# Designing a nanobody against a DUF7710 domain-containing protein

The target was a bacterial DUF7710 domain-containing protein.

Target sequence: MNEVWVFHGAGSRFTSGVFTSRKQAEEFIQQYQVSGILTKYPLGISAYDWAQQEGIFQPTKLEQYTTGFIQRFTSANQEYYHYEDGQCDA

Starting nanobody, numbered sequentially along the chain: QVKLEESGGGLVQAGGSLRLSCAASERKLGIAPMAWFRQAPGAEREFVAVIDGIIRDTYYADSVKGRFTISRDNAKVTVYLQMNNLKREDTAVYFCAVLLNGPPDTDPENYDYWGQGTQVTVSS

Modelled complex:
């Protein structure tokens, strides 16, 4: 298992569920007709380190090595899907 | 090719309101931080507001706090700027920007894609 699927429900500040597959997550999403964003995360690596490993980000400024930057780092290059009332907006 | 398209600018009297929109051409931008910047004639580009793509946390420049509201619609991949109680000093070209890798940021140098801008002119 090298990845998980994280569902962030609309209106929530926190994750609404963590699933082992997109199919498992979609079963929940469709069962309750919920809206939100489902994002794939690699296991055992931060978004900051993952983006560097994938060659899509390299820190070049001192600020980009700070704790504040690293702890807030996200990447729009992660695979994600948007759902409205149980249906994917793809 | 990523495109950001601003709209909603125009001429308005002081004290009035305008709503700017910025639509993104690609779905993957739906979770990226998106921001508004502005540039008055003869000035440097300055930060106005930014909104996070996932949790929707918002941050504002002090000069617009309480008057401007940033929001987004992830289904349309669109960010908005509601501008109320407009002042002459708000006159500028307003630019939409998106940041692909990093946290919401007030530094224009850290943003990856930019729109062409929309003019806002506030008359007395």
């Amino acid at each position: 298992m090298n990845e998980v699927w994280v569902f962030h429900g609309a209106g929530s500040r926190f994750t609404s569920g963590v699933f082992t597959s997109r199919k498992q997550a979609e079963e929940f999403i469709q069962q309750y007709q919920v809206s939100g964003i489902l994002t794939k995360y690699p296991l055992g690596i931060s978004a900051y380190d993952w983006a560097q490993q994938e060659g899509i980000f390299q820190p070049t400024k001192l600020e980009q090595y700070t704790t504040g930057f690293i702890q807030r780092f996200t990447s729009a290059n992660q695979e994600y899907y948007h759902y409205e009332d149980g249906q994917c907006d793809a | 090719q990523v495109k950001l398209e601003e709209s909603g600018g125009g001429l308005v009297q002081a004290g009035g309101s305008l709503r700017l929109s910025c639509a993104a051409s690609e779905r993957k931008l739906g979770i990226a931080p998106m921001a508004w910047f502005r540039q008055a004639p003869g000035a440097e580009r300055e930060f106005v507001a930014v909104i996070d793509g996932i949790i929707r946390d918002t941050y504002y420049a002090d000069s617009v706090k309480g008057r401007f509201t940033i929001s987004r619609d992830n289904a349309k991949v669109t960010v908005y700027l509601q501008m109320n109680n407009l002042k002459r000093e708000d006159t500028a070209v307003y630019f939409c920007a998106v940041l692909l890798n990093g946290p919401p940021d007030t530094d224009p140098e850290n943003y990856d894609y930019w729109g062409q801008g929309t003019q806002v002119t506030v008359s007395s």

All structures and binding outcomes described here were computed, not measured.

## CDR1 at the target's strands, CDR3 at target Arg72

Round 1 made the replacement I31R in CDR1, which was predicted to be neutral for binding. The binder's Ile31 had rested against target Ile37, Ala76 and Tyr80. Arginine kept the Ile37 and Tyr80 contacts and hydrogen-bonded to target Thr39 and the backbone of Ser75. Its long aliphatic stem probably stood in for isoleucine, while the new bonds may only have repaid the cost of taking a charge out of water. The starting design remained the incumbent, the best design so far.

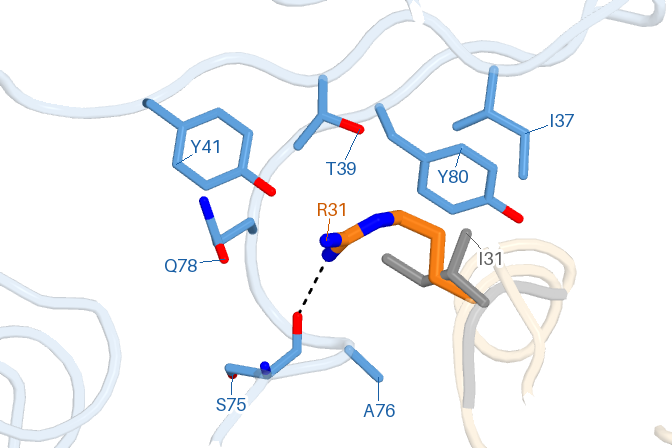
I31R beside target Ile37, Thr39, Ser75 and Tyr80, with the old side chain gray, the new one orange and target residues blue. Each close-up shows one of several predicted models, with close polar atoms joined by dashes; the discussion ignores those that don't recur across predictions.

Round 2 paired G53D in CDR2 with P104V in CDR3, and the prediction classed the mutant as affinity-reducing. Asp53 lost glycine's faint contact with target Ile37, while Val104, like proline, only grazed target Arg72. Contacts appeared elsewhere, but binder Asp57 lost its salt bridge to target Arg13, and binder Asn110 its hydrogen bond to target Lys61. The loops may have shifted, though neither replacement could be blamed alone. Both were dropped.

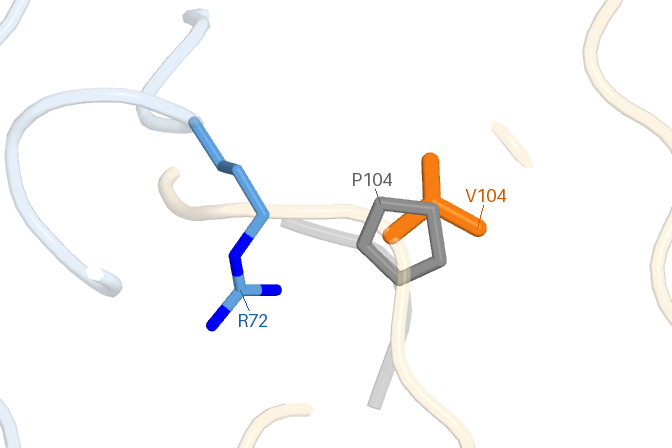
P104V beside target Arg72.

Round 3 combined I31F with P104V, which frankly looked like a step backward in the prediction. Phe31 still touched target Ile37 but gave up Ala76 and Tyr80, suggesting that a flat ring fitted less well than a branched chain. Val104 gained a backbone hydrogen bond to target Arg72, but the pair was discarded.

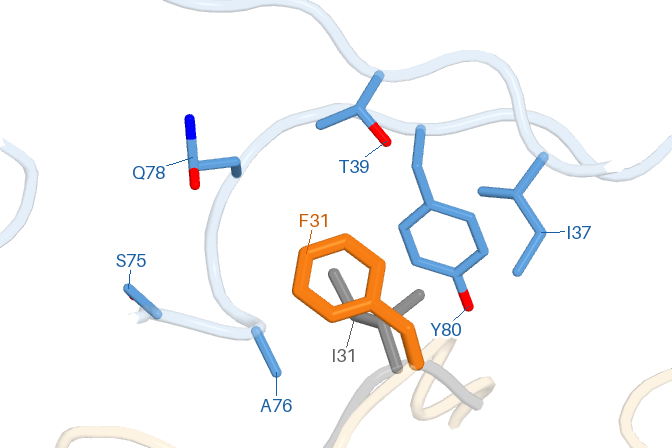
I31F among target Ile37, Ala76 and Tyr80.

Round 4 tested P104L alone, and the modelled interaction kept the strength of the incumbent. Unlike proline, leucine has a backbone NH, and its backbone hydrogen-bonded to target Arg72. Binder Asn110 meanwhile lost its bond to target Lys61, so gain and loss may have cancelled. Pro104 stayed.

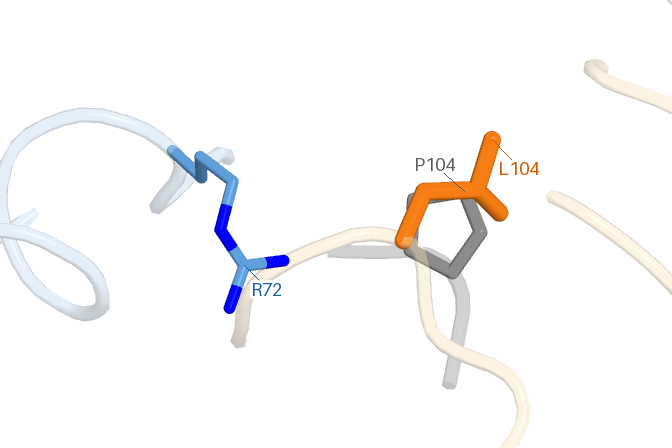
P104L beside target Arg72.

## CDR1 along the target's Thr74 to Ala76 loop

Round 5 introduced P33I, which in silico was expected to raise affinity for the target. Pro33 had made no lasting contact, and isoleucine only brushed target Thr74, while binder Asn101 lost a hydrogen bond to the backbone of target Ile56. These contacts did not explain the gain; removing proline's backbone constraint may have let CDR1 settle more comfortably. The P33I design became the incumbent.

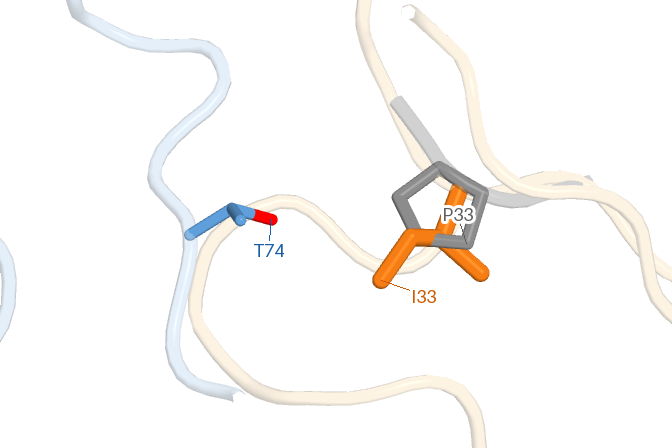
P33I beside target Thr74.

Round 6 tried L29Y, and predicted binding strength seemed level with the incumbent. The binder's Leu29 had skimmed target Tyr80, whereas tyrosine leaned on target Ala76. Binder Asn101 also came against target Ser75. The added contact apparently brought little, and Leu29 was retained.

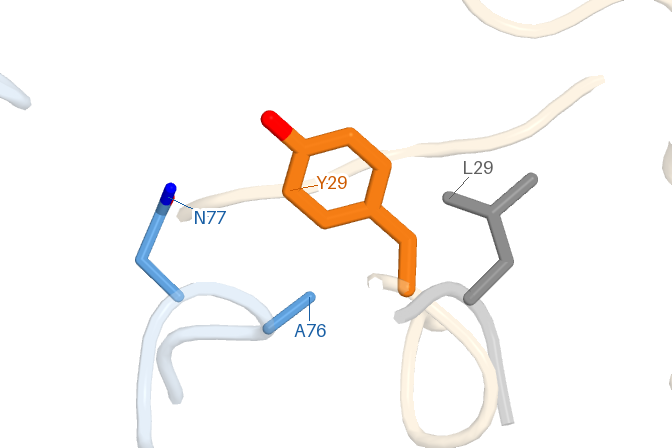
L29Y near target Ala76 and Asn77.

## The target's strand face and nearby Arg13

In round 7, the I55Y change in CDR2 was predicted to be neutral for binding. Isoleucine had lain against target Arg13; tyrosine lay against target His8 instead, and the salt bridge from binder Asp57 to Arg13 disappeared. This looked like an even trade, and Ile55 stayed.

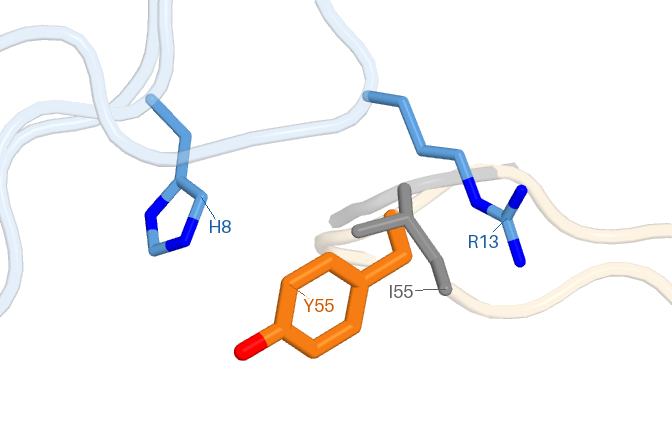
I55Y with target His8 and Arg13.

Round 8 joined I31F with G53A, a mutant computed to be affinity-reducing. Phe31 met target Ile37, Thr39 and Ala76 but again lacked isoleucine's contact with Tyr80. Ala53 lost glycine's light touch on target Ile37. New backbone hydrogen bonds from binder Lys28 and Leu29 to target Tyr80 did not rescue the pair, and either replacement could have been responsible. Neither was kept.

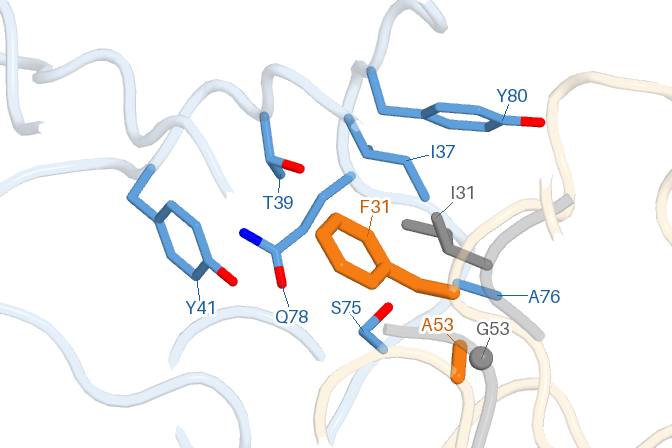
I31F and G53A near target Ile37, Thr39, Ala76 and Tyr80.

Round 9 made I31W alone, and in the model it looked like a step backward. Tryptophan kept target Ile37 and Tyr80 and reached His82, but lost Ala76. Since the long, flexible arginine had been tolerated here, the likely difficulty was the broad, rigid ring more than size alone. The incumbent kept Ile31.

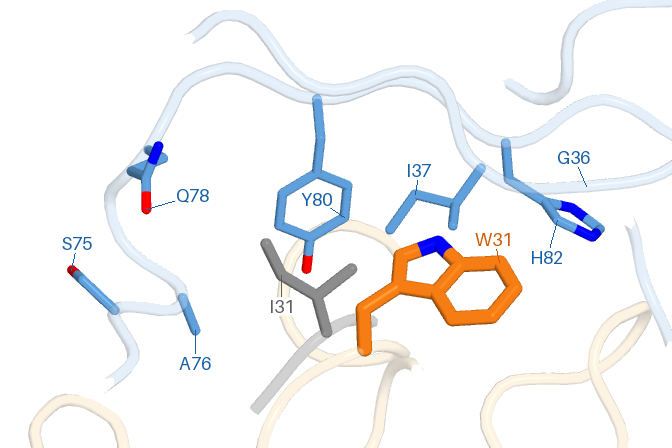
I31W among target Ile37, Ala76, Tyr80 and His82.

Round 10 brought R27Y, and the predicted interaction matched the strength of the incumbent. Binder residue 27 hydrogen-bonded to target Tyr80 through its backbone, so the bond could survive a change of side chain. Tyrosine also nestled against Tyr80, and hydrogen bonds appeared from binder Asn74 to target His82 and from binder Asn110 to target Glu63. The additions gave no evident advantage, and Arg27 remained.

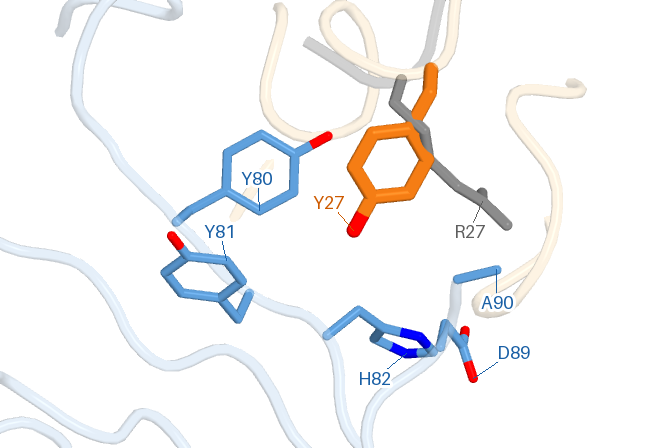
R27Y near target Tyr80, His82 and Asp89.

## CDR3 at the target's aromatic patch, with CDR1 and CDR2 alongside

Round 11 combined I31D with N101E, which in silico was expected to lower affinity sharply. Asp31 held on to target Tyr80 but lost Ile37 and Ala76. The binder's Asn101 had sat against target Phe57 and Phe73 while hydrogen-bonding to Ser75 and Asn77; glutamate preserved all this and added contact with target Ile56 and Ser75. Both replacements put carboxylates in largely nonpolar surroundings, where shedding water was probably costly. Their shares of the loss could not be separated, and both were rejected.

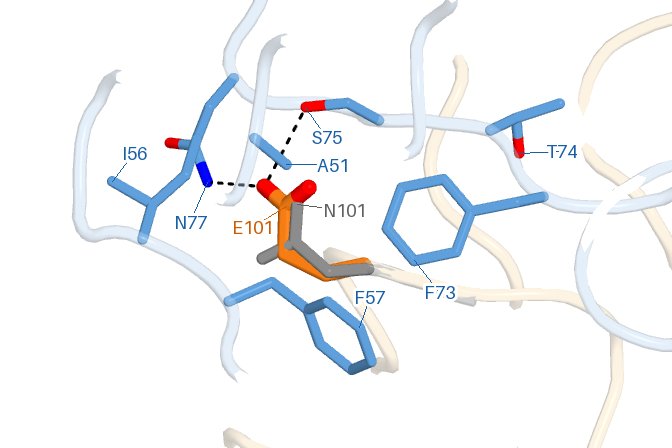
N101E among target Ile56, Phe57, Phe73, Ser75 and Asn77.

Round 12 paired I54D with G102H, and computed binding strength seemed far lower than for the incumbent. Asp54 exchanged isoleucine's contact with target His8 for a hydrogen bond to target Tyr41. His102 retained glycine's main-chain pairing with target Thr74 and added contact with target Phe69. Lost nonpolar contact in CDR2, or strain where CDR3 had used a glycine, could have caused the fall. The incumbent stood.

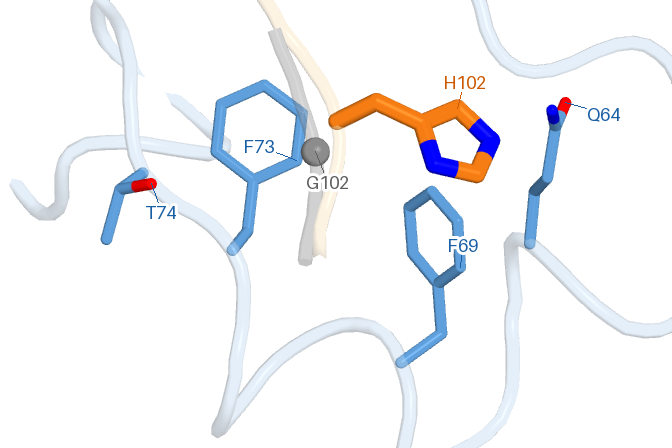
G102H near target Phe69, Phe73 and Thr74.

In round 13, the G53T and N110D changes together were predicted to hurt binding greatly. Asp110 turned the hydrogen bond with target Lys61 into a salt bridge, and binder Asp107 formed one with that lysine too. However, Thr53 lost the slight contact with target Ile37, and binder Asp57 parted from target Arg13. Every variant replacing Gly53 had now fared worse, hinting that CDR2 needed glycine's small size or flexibility, although none had changed it alone. The pair was set aside.

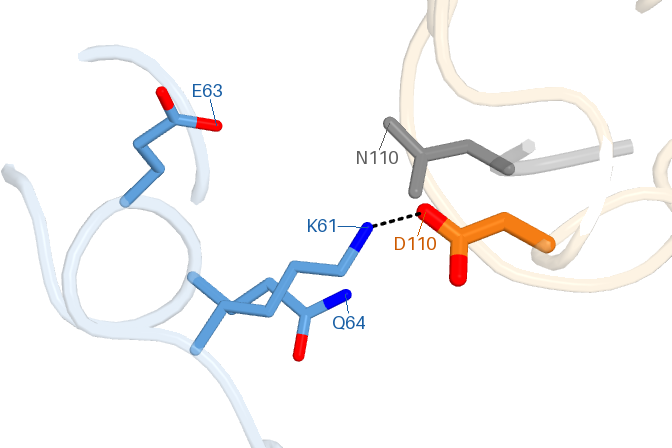
N110D near target Lys61, Glu63 and Gln64.

Round 14 made G30W and I31W, and the prediction put the mutant in the affinity-reducing class. Trp30 covered target Ile37, Tyr80 and His82 but lost glycine's backbone hydrogen bond to Tyr80. Trp31 left Ile37 and spread over target Thr39, Ser75, Ala76, Gln78 and Tyr80. As in round 9, a large ring at position 31 may have fitted poorly despite touching plenty of surface. Neither tryptophan was carried forward.

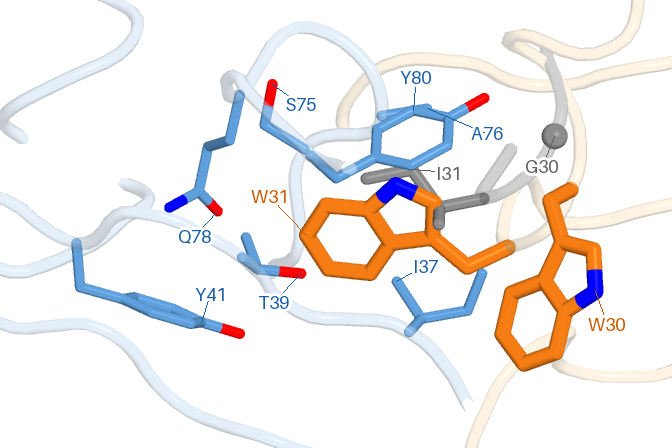
G30W and I31W among target Ile37, Thr39, Ala76, Gln78 and Tyr80.

Round 15 tested N101W alone, which honestly looked like a large step backward in the prediction. Tryptophan kept target Phe57 and Phe73 and reached Trp50, Ala51 and Ile56, but asparagine's hydrogen bonds to target Ser75 and Asn77 were gone. Glutamate had kept those bonds in another much poorer design, so the site seemed to prefer a side chain that was compact and neutral as well as polar. Asn101 stayed.

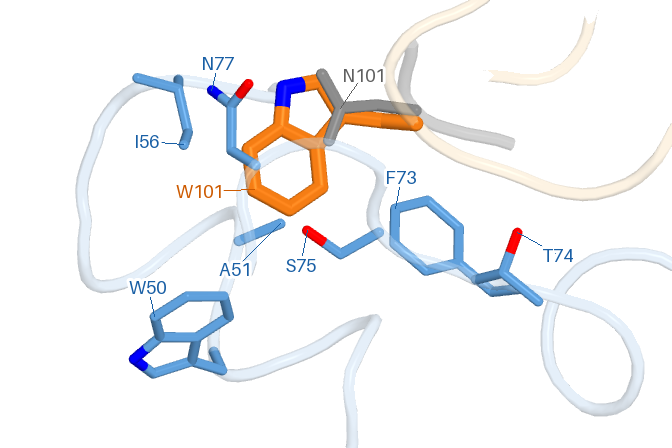
N101W among target Trp50, Ala51, Ile56, Phe73, Ser75 and Asn77.

Round 16 combined A32G with P104F, which by computation should have lowered affinity substantially. Binder residue 32 only grazed target Ala76 before and after. Pro104 sat against target Arg72 in this incumbent, whereas phenylalanine scarcely reached it. Such small differences did not explain so large a loss, though both replacements could have loosened their loops. Both were dropped.

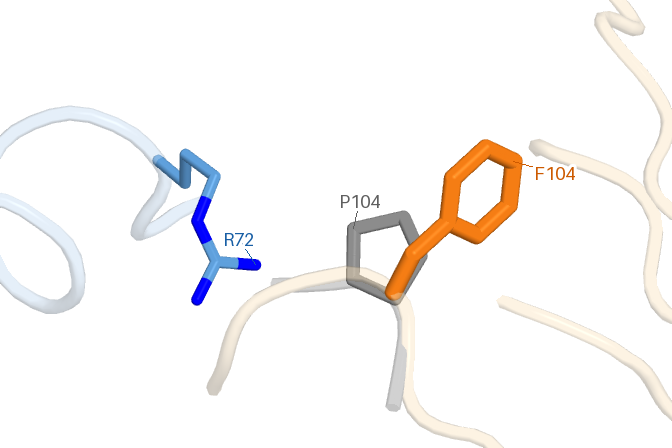
P104F beside target Arg72.

## CDR3 at target Phe69 and Arg72, paired with CDR1

Round 17 paired I33F with P103R, and predicted binding strength seemed level with the incumbent. Phe33 touched target Thr74 as lightly as isoleucine had. Arg103 kept proline's contacts with target Phe69 and Arg72 and formed a salt bridge with target Glu63, but its positive charge also lay near that of Arg72. Attraction and repulsion may have offset each other. The incumbent was unchanged.

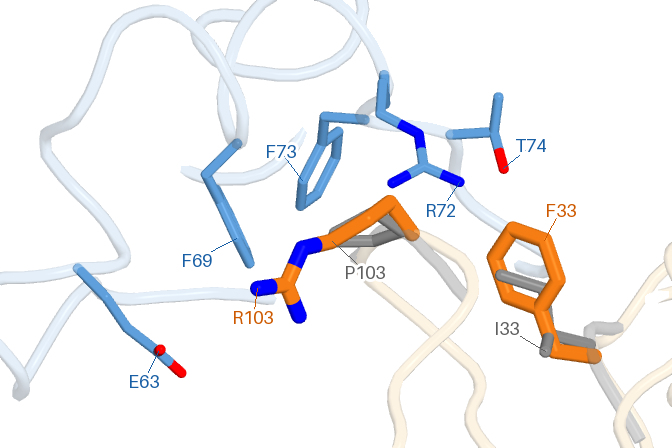
P103R and I33F near target Glu63, Phe69, Arg72 and Thr74.

Round 18 combined I31R with P103R, and the change was predicted to help binding. Compared with isoleucine, Arg31 gave up target Ala76 but lay along Ile37, Thr39, Gln78 and Tyr80, hydrogen-bonding to Thr39, Tyr41 and the backbone of Ser75. Arg103 again rested on target Phe69 and the like-charged Arg72, this time without the salt bridge, and binder Asn110 gained a hydrogen bond to target Glu63. The richer network around Arg31 may have contributed, but I31R had been neutral in the starting design and P103R was never tried alone, so the credit belonged to the pair. Both were kept.

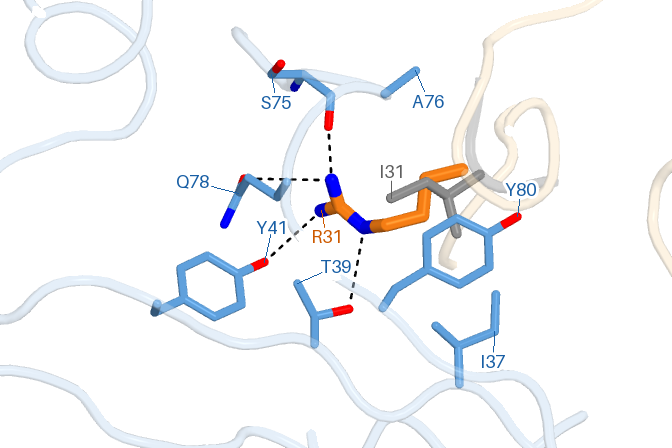
I31R among target Ile37, Thr39, Tyr41, Ser75, Gln78 and Tyr80.

## The whole interface

The best design carried I31R, P33I and P103R. It was predicted to bind far better than the start, and its interface was modelled with confidence.

Final sequence: QVKLEESGGGLVQAGGSLRLSCAASERKLGRAIMAWFRQAPGAEREFVAVIDGIIRDTYYADSVKGRFTISRDNAKVTVYLQMNNLKREDTAVYFCAVLLNGRPDTDPENYDYWGQGTQVTVSS

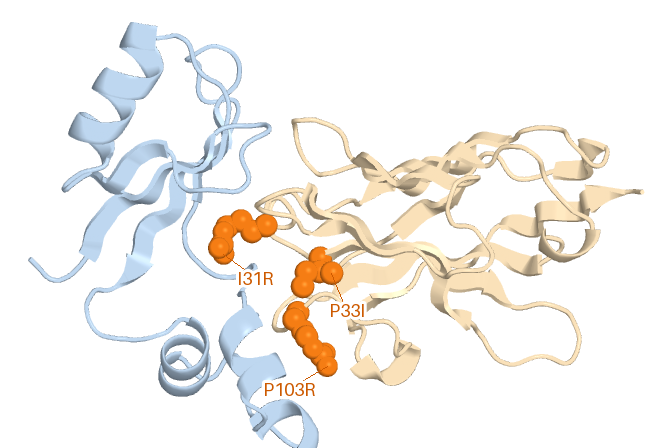
The whole final complex, with the target pale blue, the binder pale orange and side chains that differ from the start as orange spheres.

The predictions favored an interface carried by binder position 31 and by CDR3 residues 100 to 103. At 31, they preferred isoleucine or arginine, which laid aliphatic carbon against target Ile37 and Tyr80, with arginine also reaching polar partners. At 101, they preferred a compact, neutral asparagine, fitted against target Phe57 and Phe73 and bonded to Ser75 and Asn77. Isoleucine was favored over proline at 33, and arginine was accommodated at 103.

Much of the modelled grip came from the binder's backbone: Arg27 and Gly30 bonded to target Tyr80, Leu100 to target Ala76, and Gly102 to target Thr74. Around these, binder Ile54 and Ile55 covered target His8, binder Asp57 paired with target Arg13, and binder Asn110 reached target Lys61 and Glu63.

The predictions argued most directly against tryptophan at 31 or 101. With less certainty, because the replacements came in pairs, they disfavored phenylalanine at 31, acids at 31, 54 or 101, glycine at 32, valine or phenylalanine at 104, and the replacements tried for Gly53 and Gly102. Additional contacts alone were no reliable sign of better predicted binding.